Fitting a nanobody to a Clostridiaceae DNA repair protein

A surface that mixes hydrophobic side chains, charged groups and exposed backbone poses several chemical problems at once. A binder must cover the nonpolar parts closely, yet any polar group that it cuts off from water needs a new partner. The target here, a DNA repair protein from Clostridiaceae or possibly one domain of it, presented such a surface across its strands, adjoining loops and a stretch of helix. All structures and binding outcomes described here were predicted by computer, not measured.

The target sequence was: MELKIMRLCFENIEMPKRDIPKIRGFIANKFSQYEELHNHKGEKNIYGYPIIQYKAIHHMPCILGINEGIDIIKKIETEIDTLNIGNNILNIYEKQIKYEKVEYGICNTLLKYKFDSPWMCLNENNFKIYKKSNEEEKTQLLKSILIGNILSMSKRFKYTVDEKIIAYLNLQPCGIRFKNKDMLGFKGEFITNFKIPDYMAVGKSVSRGFGTVKYMGNFDFK

The starting nanobody sequence was: EVQLLESGGGEVQPGGSLRLSCAASGFTSSYAEDHWYRQAPGKQREWVSTILPDGYKRYASSVKGRFTISRDNAKNTLYLQMSSLRAEDTAVYYCAKILIIDGTFKPTAYWGQGTLVTVKP

The predicted pose of the binder on its target:
């Protein structure tokens, strides 16, 4: 299927990935009338897979809008003239806007992706299973979780997955600092027969920039 | 030494059927994916069908519903049953065994020599 994607980047501002949650907090609070900007109603996640996501692309703070999310970004973008990153208020002098129509879903080939930011995918129960597992069982668990993340994303777009999702993993564990807690995440590459547009994300805390993927090319068998 | 040998190609009228075979020898891994590819004159090689180690089957959209991939593990032989053949199916057909291992992504691919299928216009 085809997805419509808008990227709004603030070109004059340099930001590390660890500060993405601060940008989300600032934007969502400033425009609190748009629940899509934080994907919550109270403490509940009410939209499933977020159609507004916050990124650091080439060290620039960016807002990604998908389908209906584009209309939200259009409504707010002219009103964003400063960013508050922690205690720093930064003036925005340059904005880059990019619109794309991109392919999404099952494809005929294996595609290689990297995680551009750590994949946060383990809940408490799955973490216990992961810790008790041997390396093969860990790999099968992570494959199952990744496939589930893609199915959850597909549900948001009402995309019916009518073929088996194939996954091969080349991941390493890494530490994530999240809400003042140390969490287990994963970095590296994966291969799948599923087209995921650049800078979309999978897993937990997608709207905060975790689990962002980037296409690395077709996986050739040569 | 791993060897793959295709057979069953030939000339056929439009709407006709053929069954391709690919006999494998010297291959010791049970975890390889089995594939059919084809190459029409003057074109790049294109994917046709895959059967995974667990038996799950995949097809290119151009052949779905007309072609059936299958495997006989006892004979170490891969098959492609082709029906409702069209002129655009004319190509050299190749079988391949491809091993992809988690943690390395270094694929090992073994290719057959090919068998010619000609669908008369």
């Amino acid at each position: 299927m085809e997805l419509k994607i808008m990227r709004l980047c603030f070109e004059n501002i340099e930001m590390p990935k660890r500060d993405i949650p601060k940008i989300r907090g600032f934007i969502a609070n400033k425009f609190s009338q748009y629940e899509e900007l934080h994907n919550h109603k109270g403490e509940k996640n009410i939209y499933g897979y977020p159609i507004i996501q916050y990124k650091a692309i080439h060290h620039m703070p960016c807002i990604l809008g998908i389908n209906e999310g584009i209309d939200i970004i259009k409504k707010i973008e002219t009103e964003i003239d400063t960013l508050n990153i922690g205690n720093n208020i930064l003036n925005i002098y340059e904005k880059q806007i990019k619109y794309e129509k991109v392919e999404y879903g099952i494809c005929n080939t294996l595609l290689k992706y990297k995680f551009d930011s750590p994949w946060m995918c383990l809940n408490e129960n799955n973490f216990k299973i992961y810790k008790k597992s041997n390396e093969e069982e860990k790999t099968q668990l992570l494959k199952s979780i990744l496939i589930g993340n893609i199915l959850s994303m597909s549900k948001r777009f009402k995309y019916t997955v009518d073929e088996k999702i194939i996954a091969y993993l080349n991941l390493q564990p890494c530490g994530i600092r999240f809400k003042n807690k140390d969490m287990l995440g994963f970095k590296g590459e994966f291969i799948t027969n599923f087209k995921i547009p650049d800078y979309m994300a999978v897993g937990k805390s997608v709207s905060r920039g975790f689990g962002t993927v980037k296409y690395m090319g077709n996986f050739d068998f040569k | 030494e791993v060897q793959l040998l295709e057979s069953g190609g030939g000339e056929v009228q439009p709407g006709g059927s053929l069954r391709l075979s690919c006999a494998a020898s010297g291959f010791t891994s049970s975890y390889a994916e089995d594939h059919w590819y084809r190459q029409a004159p003057g074109k790049q090689r294109e994917w046709v069908s895959t059967i995974l180690p667990d038996g799950y089957k995949r097809y290119a959209s151009s052949v779905k519903g007309r072609f059936t991939i299958s495997r006989d593990n006892a004979k170490n032989t891969l098959y492609l049953q082709m029906s409702s053949l069209r002129a655009e199916d004319t190509a050299v057909y190749y079988c391949a065994k491809i091993l992809i291992i988690d943690g390395t992504f270094k694929p090992t691919a073994y290719w057959g020599q090919g068998t010619l299928v000609t669908v008369k216009p």

Numbering runs sequentially along each chain and follows no antibody scheme. Each variant was compared with the reference, meaning the best design up to that point, beginning with the starting nanobody.

Relative to the reference, Arg58Thr in CDR2 together with Ile100Val and Phe105Val in CDR3 was predicted to strongly disfavor complex formation. Arg58 had hydrogen-bonded to the backbone of target Cys107 and Asn108, while Ile100 and Phe105 had covered a patch around target Tyr168 and Phe219. The variant could not be placed reliably on the target. Shortening all three side chains probably removed too much contact, although no single change could be blamed.

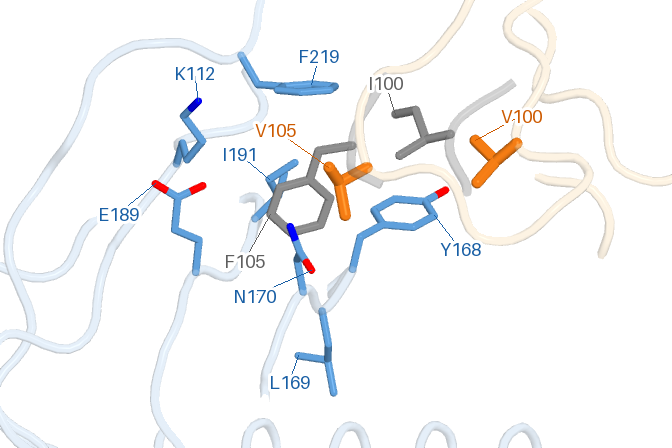
Phe105Val and Ile100Val are laid onto the earlier pose, with old side chains in gray, new ones in orange and target residues, including Tyr168, Ile191 and Phe219, in blue. The close-ups each come from a single predicted structure, whose polar contacts are dashed; a bond that most other predictions lack is treated as absent in the text.

For Pro107Val in CDR3, the predicted effect on binding was highly favorable. Proline had rested against target Phe219 and Phe221, and valine kept both partners, while binder Phe105 gained a contact with target Lys112. Valine may have fitted the aromatic rings better, or removing proline's backbone constraint may have let the loop settle. The similar contacts left the size of the gain largely unexplained. This variant became the reference.

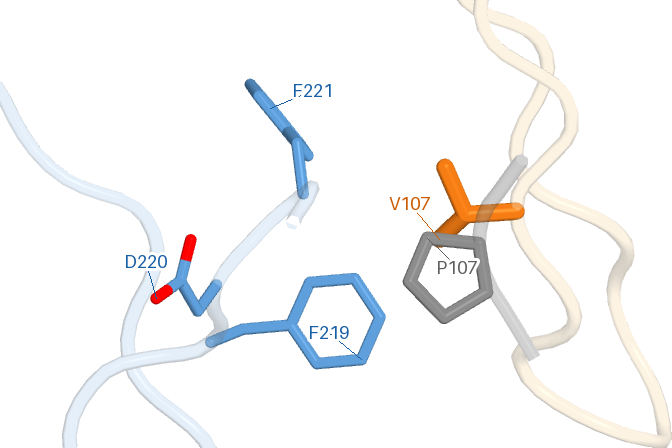
Pro107Val is shown beside target Phe219, Asp220 and Phe221.

Phe105Trp in CDR3 was computed to be very unfavorable for binding the target. Phenylalanine had lain across the target strands that carry Tyr168 to Asn170 and Glu189 to Ile191. Tryptophan stayed there and added a hydrogen bond to Glu189, but lost target Lys112, and binder Ile100 traded target Phe221 for Ile191. The larger ring probably disturbed the surrounding fit by more than a new hydrogen bond could repay.

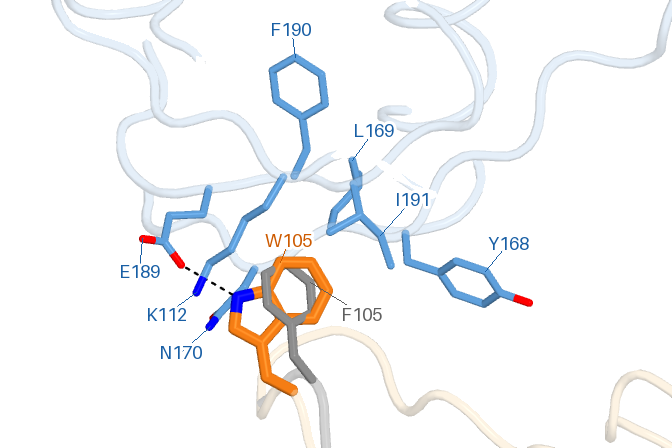
Phe105Trp is shown with target Lys112, Tyr168, Glu189 and Ile191.

The variant carrying Glu33Met in CDR1 with Asp102Glu and Phe105Leu in CDR3 was predicted to bind less strongly than the reference. Methionine gave up a hydrogen bond to target Tyr168 and lay against target Leu110 and Ile166 instead. Glu102 preserved the aspartate's contacts, including a salt bridge to target Lys143. Leu105 still covered the strands, but neither it nor binder Ile100 reached target Phe219. The cost could not be divided among the changes.

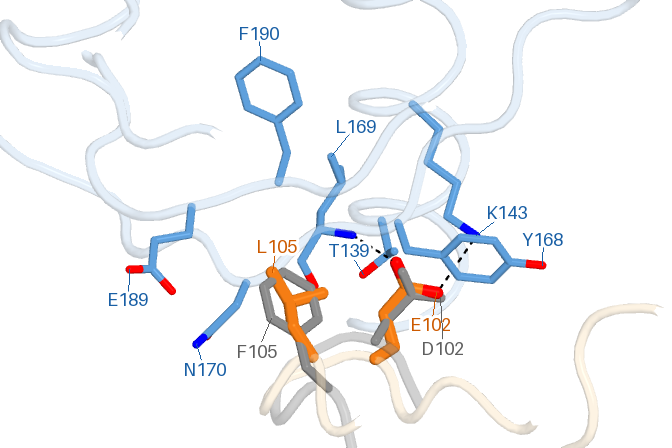
Phe105Leu and Asp102Glu are shown with target Thr139, Lys143, Tyr168 and Glu189.

The substitutions Leu52Tyr and Arg58Asn in CDR2, with Val107Ile in CDR3, greatly reduced predicted affinity. Tyr52 kept the leucine's contact with target Ile166 but not with Lys164. Asn58 only grazed target Glu163, whereas arginine had reached target Ile166 and the Asn108 backbone. Since Ile107 retained both of valine's aromatic partners, the contacts suggested that the damage lay in CDR2, without proving it.

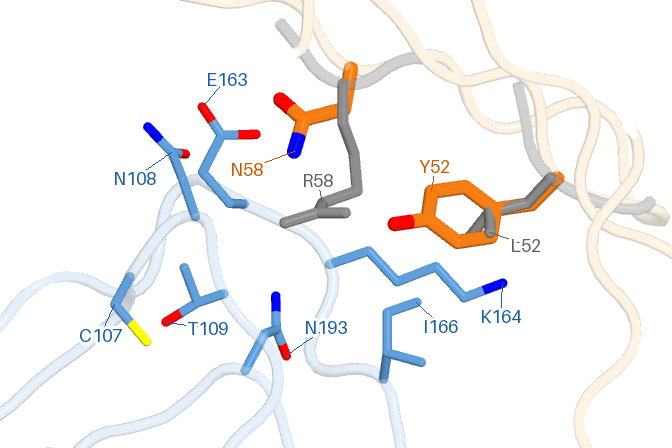
Arg58Asn and Leu52Tyr are shown with target Asn108, Glu163, Lys164 and Ile166.

Compared with the reference, Arg58Leu combined with the CDR3 changes Ile98Tyr and Thr104His was expected to make complex formation much less favorable. Ile98 had leaned on target Phe221, and Thr104 had only brushed target Asn170. No dependable pose emerged, so the new contacts were unknown. A leucine side chain cannot donate the hydrogen bond that Arg58 had made, which offered one possible cause.

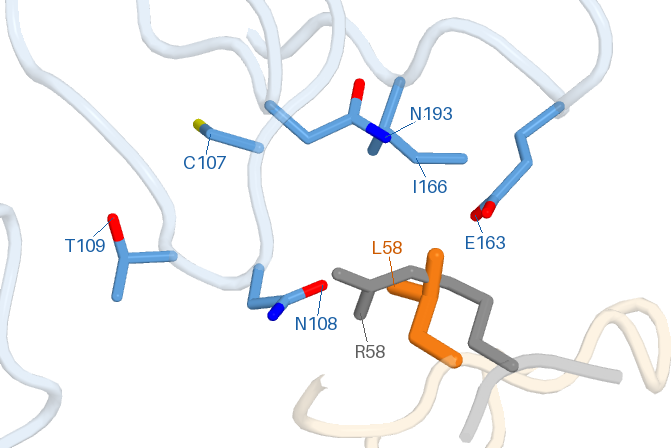
Arg58Leu is shown near target Cys107, Asn108, Glu163 and Ile166.

The computed effect of Asp54Gly in CDR2 was strongly unfavorable for binding. Aspartate had formed a salt bridge with target Lys164, whereas glycine made only glancing contacts. The whole nanobody shifted, and binder Glu33 lost its hydrogen bond to target Tyr168 while framework Trp47 left target Asn108. The charge pair may therefore have helped set the nanobody's orientation, though glycine's flexibility could also have contributed.

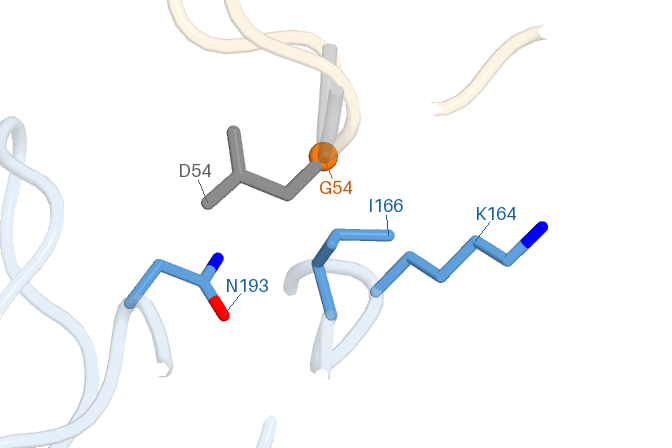
Asp54Gly is shown near target Lys164, Ile166 and Asn193, with the old binder laid onto the new pose.

Asp54Leu and Tyr56Asp in CDR2, together with Phe105Tyr, were predicted to suit the target very poorly. The modelled complex was too uncertain to read for contacts. On chemical grounds, Leu54 could not keep the salt bridge to target Lys164, Asp56 put a negative charge where tyrosine had touched target Glu163, and Tyr105 added a hydroxyl to a well-surrounded ring. Any of these might have mattered.

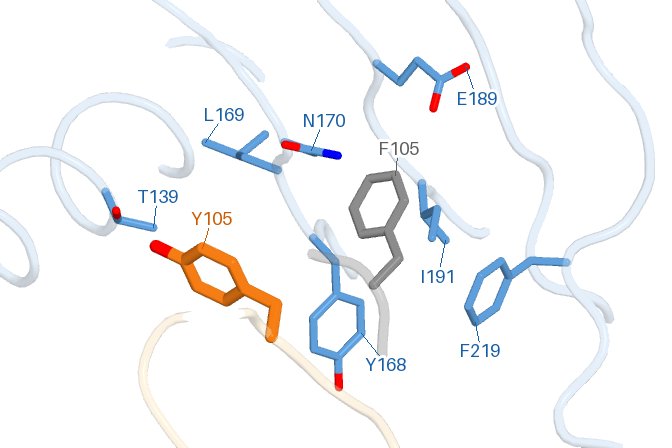
Phe105Tyr is laid onto the earlier pose beside target Tyr168, Asn170, Glu189 and Ile191.

In the prediction, the Tyr56Trp variant seemed to bind less strongly than the reference. Tyrosine had lain along target Glu163 and Lys164 and hydrogen-bonded to the Lys164 backbone. Tryptophan kept only the packing against Lys164, and nearby binder Arg58 lost its bond to the backbone of target Asn108. An aromatic ring alone was apparently not enough, and tyrosine's shape and hydroxyl probably suited this polar loop better.

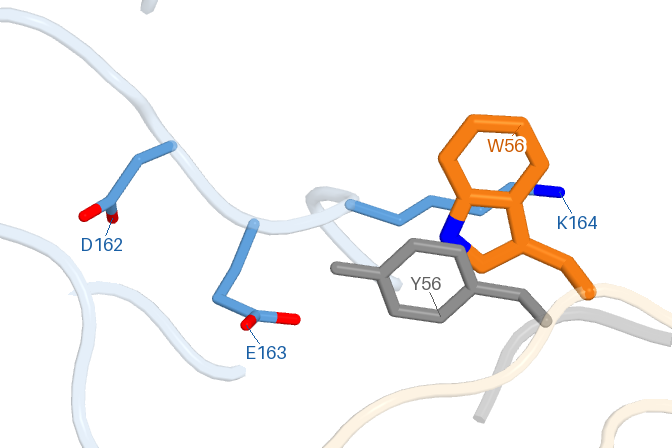
Tyr56Trp is shown with target Asp162, Glu163 and Lys164.

The Thr104Gln substitution in CDR3 reduced predicted affinity. Both side chains made only faint contact with target Asn170, so the interface did not explain the result. Threonine branches close to the backbone and may have helped to shape the loop.

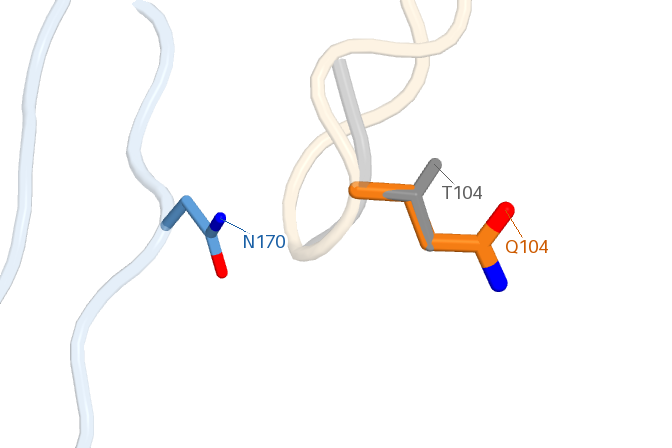
Thr104Gln is shown beside target Asn170.

Relative to the reference, Asp102Tyr was predicted to disfavor complex formation sharply. Aspartate had linked two parts of the target, pairing with Lys143 on the helix and hydrogen-bonding to the strand backbone at Leu169. Tyrosine lost both interactions and lay against target Glu136, Thr139 and Gln140, while binder Ile100 and Val107 came away from target Phe219. A bulky neutral ring appeared to be a poor replacement for a carboxylate with well-placed partners.

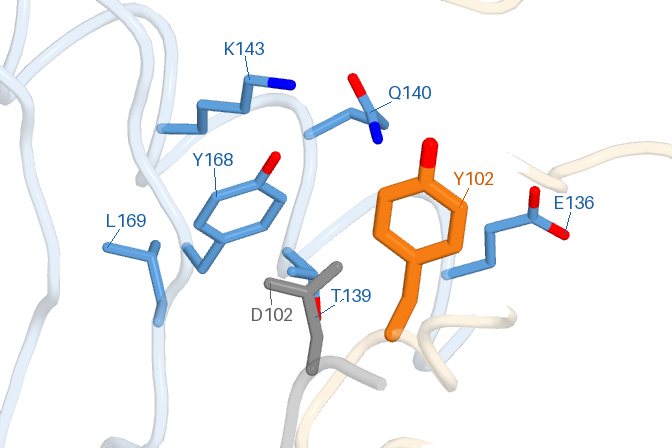
Asp102Tyr is shown with target Glu136, Thr139, Gln140, Lys143 and Leu169.

For Gly103Leu in CDR3, the modelled effect on binding was unfavorable. The main-chain hydrogen bond between this position and target Leu169 survived, leaving no lost contact to account for the decline. Glycine can adopt backbone angles that strain other residues, and the loop may have relied on that freedom.

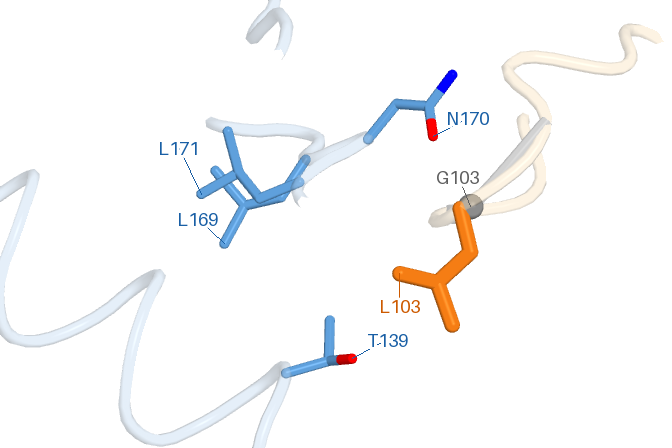
Gly103Leu is shown with target Thr139, Leu169, Asn170 and Leu171.

Tyr31Lys and Glu33Ile in CDR1, together with Phe105Leu, were computed to be favorable for binding the target. Tyr31 had made no steady contact, and lysine just reached target Glu136. Ile33 replaced the hydrogen bond to target Tyr168 with nonpolar packing on that residue. Leu105 kept the strand contacts but released target Lys112 and Phe219.

The polar contacts also rearranged. Binder Tyr56 gained a hydrogen bond to target Glu163, which lost its salt bridge to framework Lys64. Binder Arg58 moved from target Ile166 to Glu163 and exchanged its bond to the Asn108 backbone for one to that side chain. Leu105 had now appeared in both a weaker and a stronger predicted binder, so the accompanying changes seemed to matter, but none could be credited alone. All three were carried forward with Val107 as the new reference.

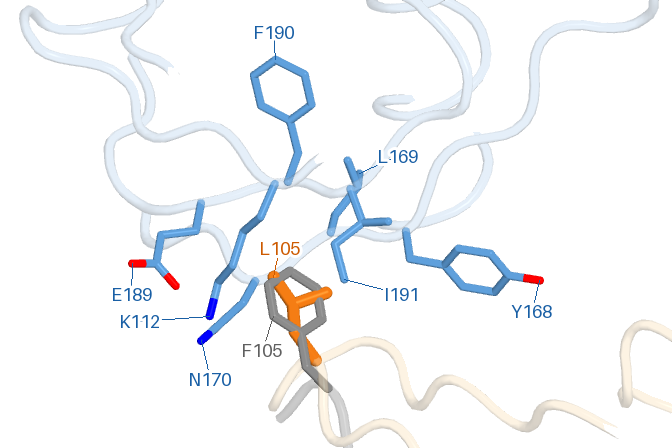
Phe105Leu is shown with target Lys112, Tyr168, Leu169, Glu189 and Ile191.

The Ile33Val variant was predicted to bind about as strongly as the reference. The shorter valine scarcely reached target Tyr168, and binder Tyr56 and Arg58 lost their hydrogen bonds to target Glu163 and Asn108, respectively. These particular contacts apparently contributed little, a reminder that a visible interaction need not be an important one. The reference kept Ile33.

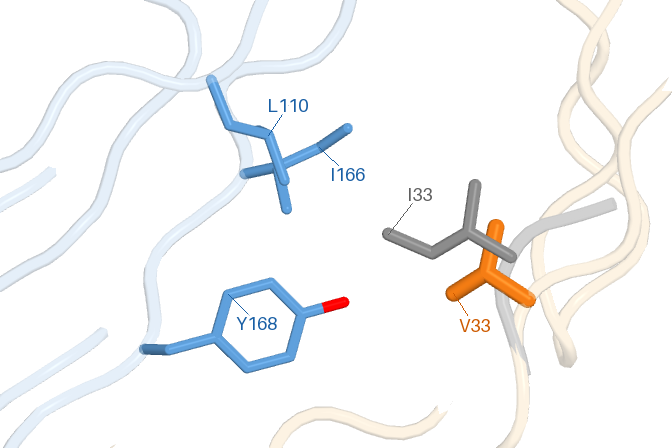
Ile33Val is shown with target Leu110, Ile166 and Tyr168.

The Arg58Asn substitution, made alone, lowered predicted affinity. Arginine had hydrogen-bonded to target Asn108 and the Cys107 backbone while forming a salt bridge with target Glu163. Asparagine merely skimmed Glu163, and binder Leu52 lost contact with target Lys164. Polarity alone seemed insufficient here, probably because spanning these two target loops took arginine's length and charge.

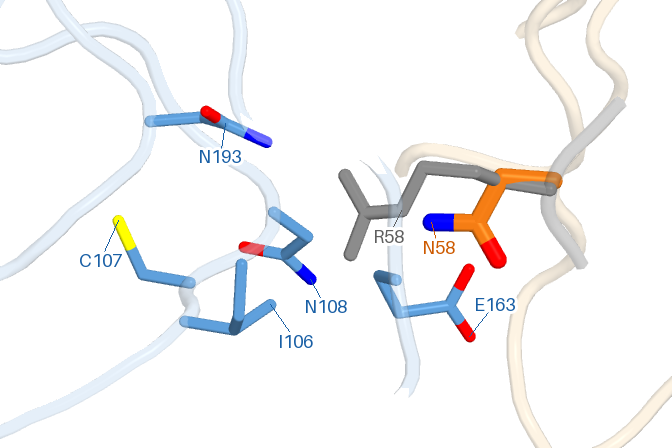
Arg58Asn is shown with target Cys107, Asn108 and Glu163.

Against the reference, Tyr56Lys was expected to strongly disfavor complex formation. Lysine touched target Glu163 but formed no salt bridge with it, and gave up tyrosine's hydrogen bonds and its packing on target Lys164. Binder Arg58 also stopped packing against Glu163. As with tryptophan, the loss suggested that this position depended on ring and hydroxyl together, which a nominally complementary charge did not replace.

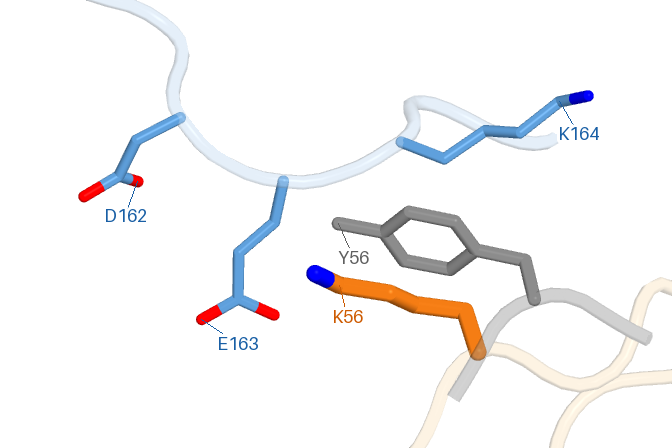
Tyr56Lys is shown with target Asp162, Glu163 and Lys164.

The best design of the series carried Tyr31Lys, Glu33Ile, Phe105Leu and Pro107Val. It was predicted to bind far better than the starting nanobody, and its interface was modelled with confidence.

Its sequence was: EVQLLESGGGEVQPGGSLRLSCAASGFTSSKAIDHWYRQAPGKQREWVSTILPDGYKRYASSVKGRFTISRDNAKNTLYLQMSSLRAEDTAVYYCAKILIIDGTLKVTAYWGQGTLVTVKP

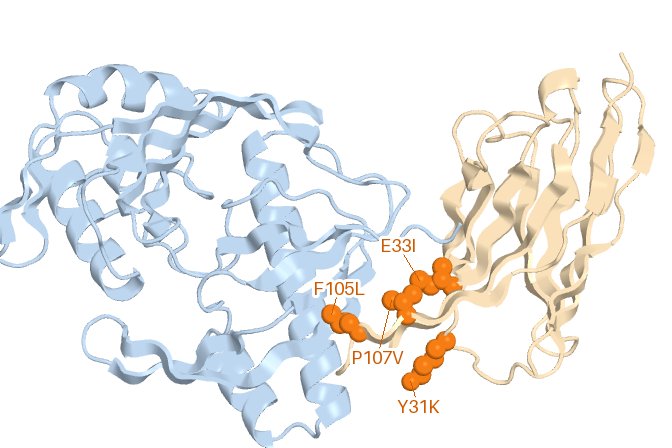
The whole final complex is shown with the target in pale blue, the binder in pale orange and the side chains that differ from the start as orange spheres.

Taken together, the predictions favored a binder that combined compact hydrophobic side chains with precisely placed polar ones. In CDR3 they favored valine over proline at 107, beside target Phe219, the only change that improved the design on its own. Position 105 accommodated leucine or phenylalanine over target Tyr168 and Ile191, while tryptophan fared much worse. Position 102 called for a carboxylate facing target Lys143 and the Leu169 backbone, followed by glycine at 103 and threonine at 104. Binder Ile98, Ala109 and Trp111 covered target Phe221, and binder Ile100 met target Tyr168, though none of these was tested alone. In CDR1, isoleucine and valine served about equally at 33, and the contribution of Lys31 remained unresolved.

In CDR2, the predictions favored Asp54 opposite target Lys164, Tyr56 along target Glu163 and Lys164, and Arg58 reaching from target Glu163 to Cys107 and Asn108. They argued against removing the charge at binder positions 54, 58 or 102, against exchanging Tyr56 for a larger ring or a flexible cation, and against adding bulk at 103 to 105.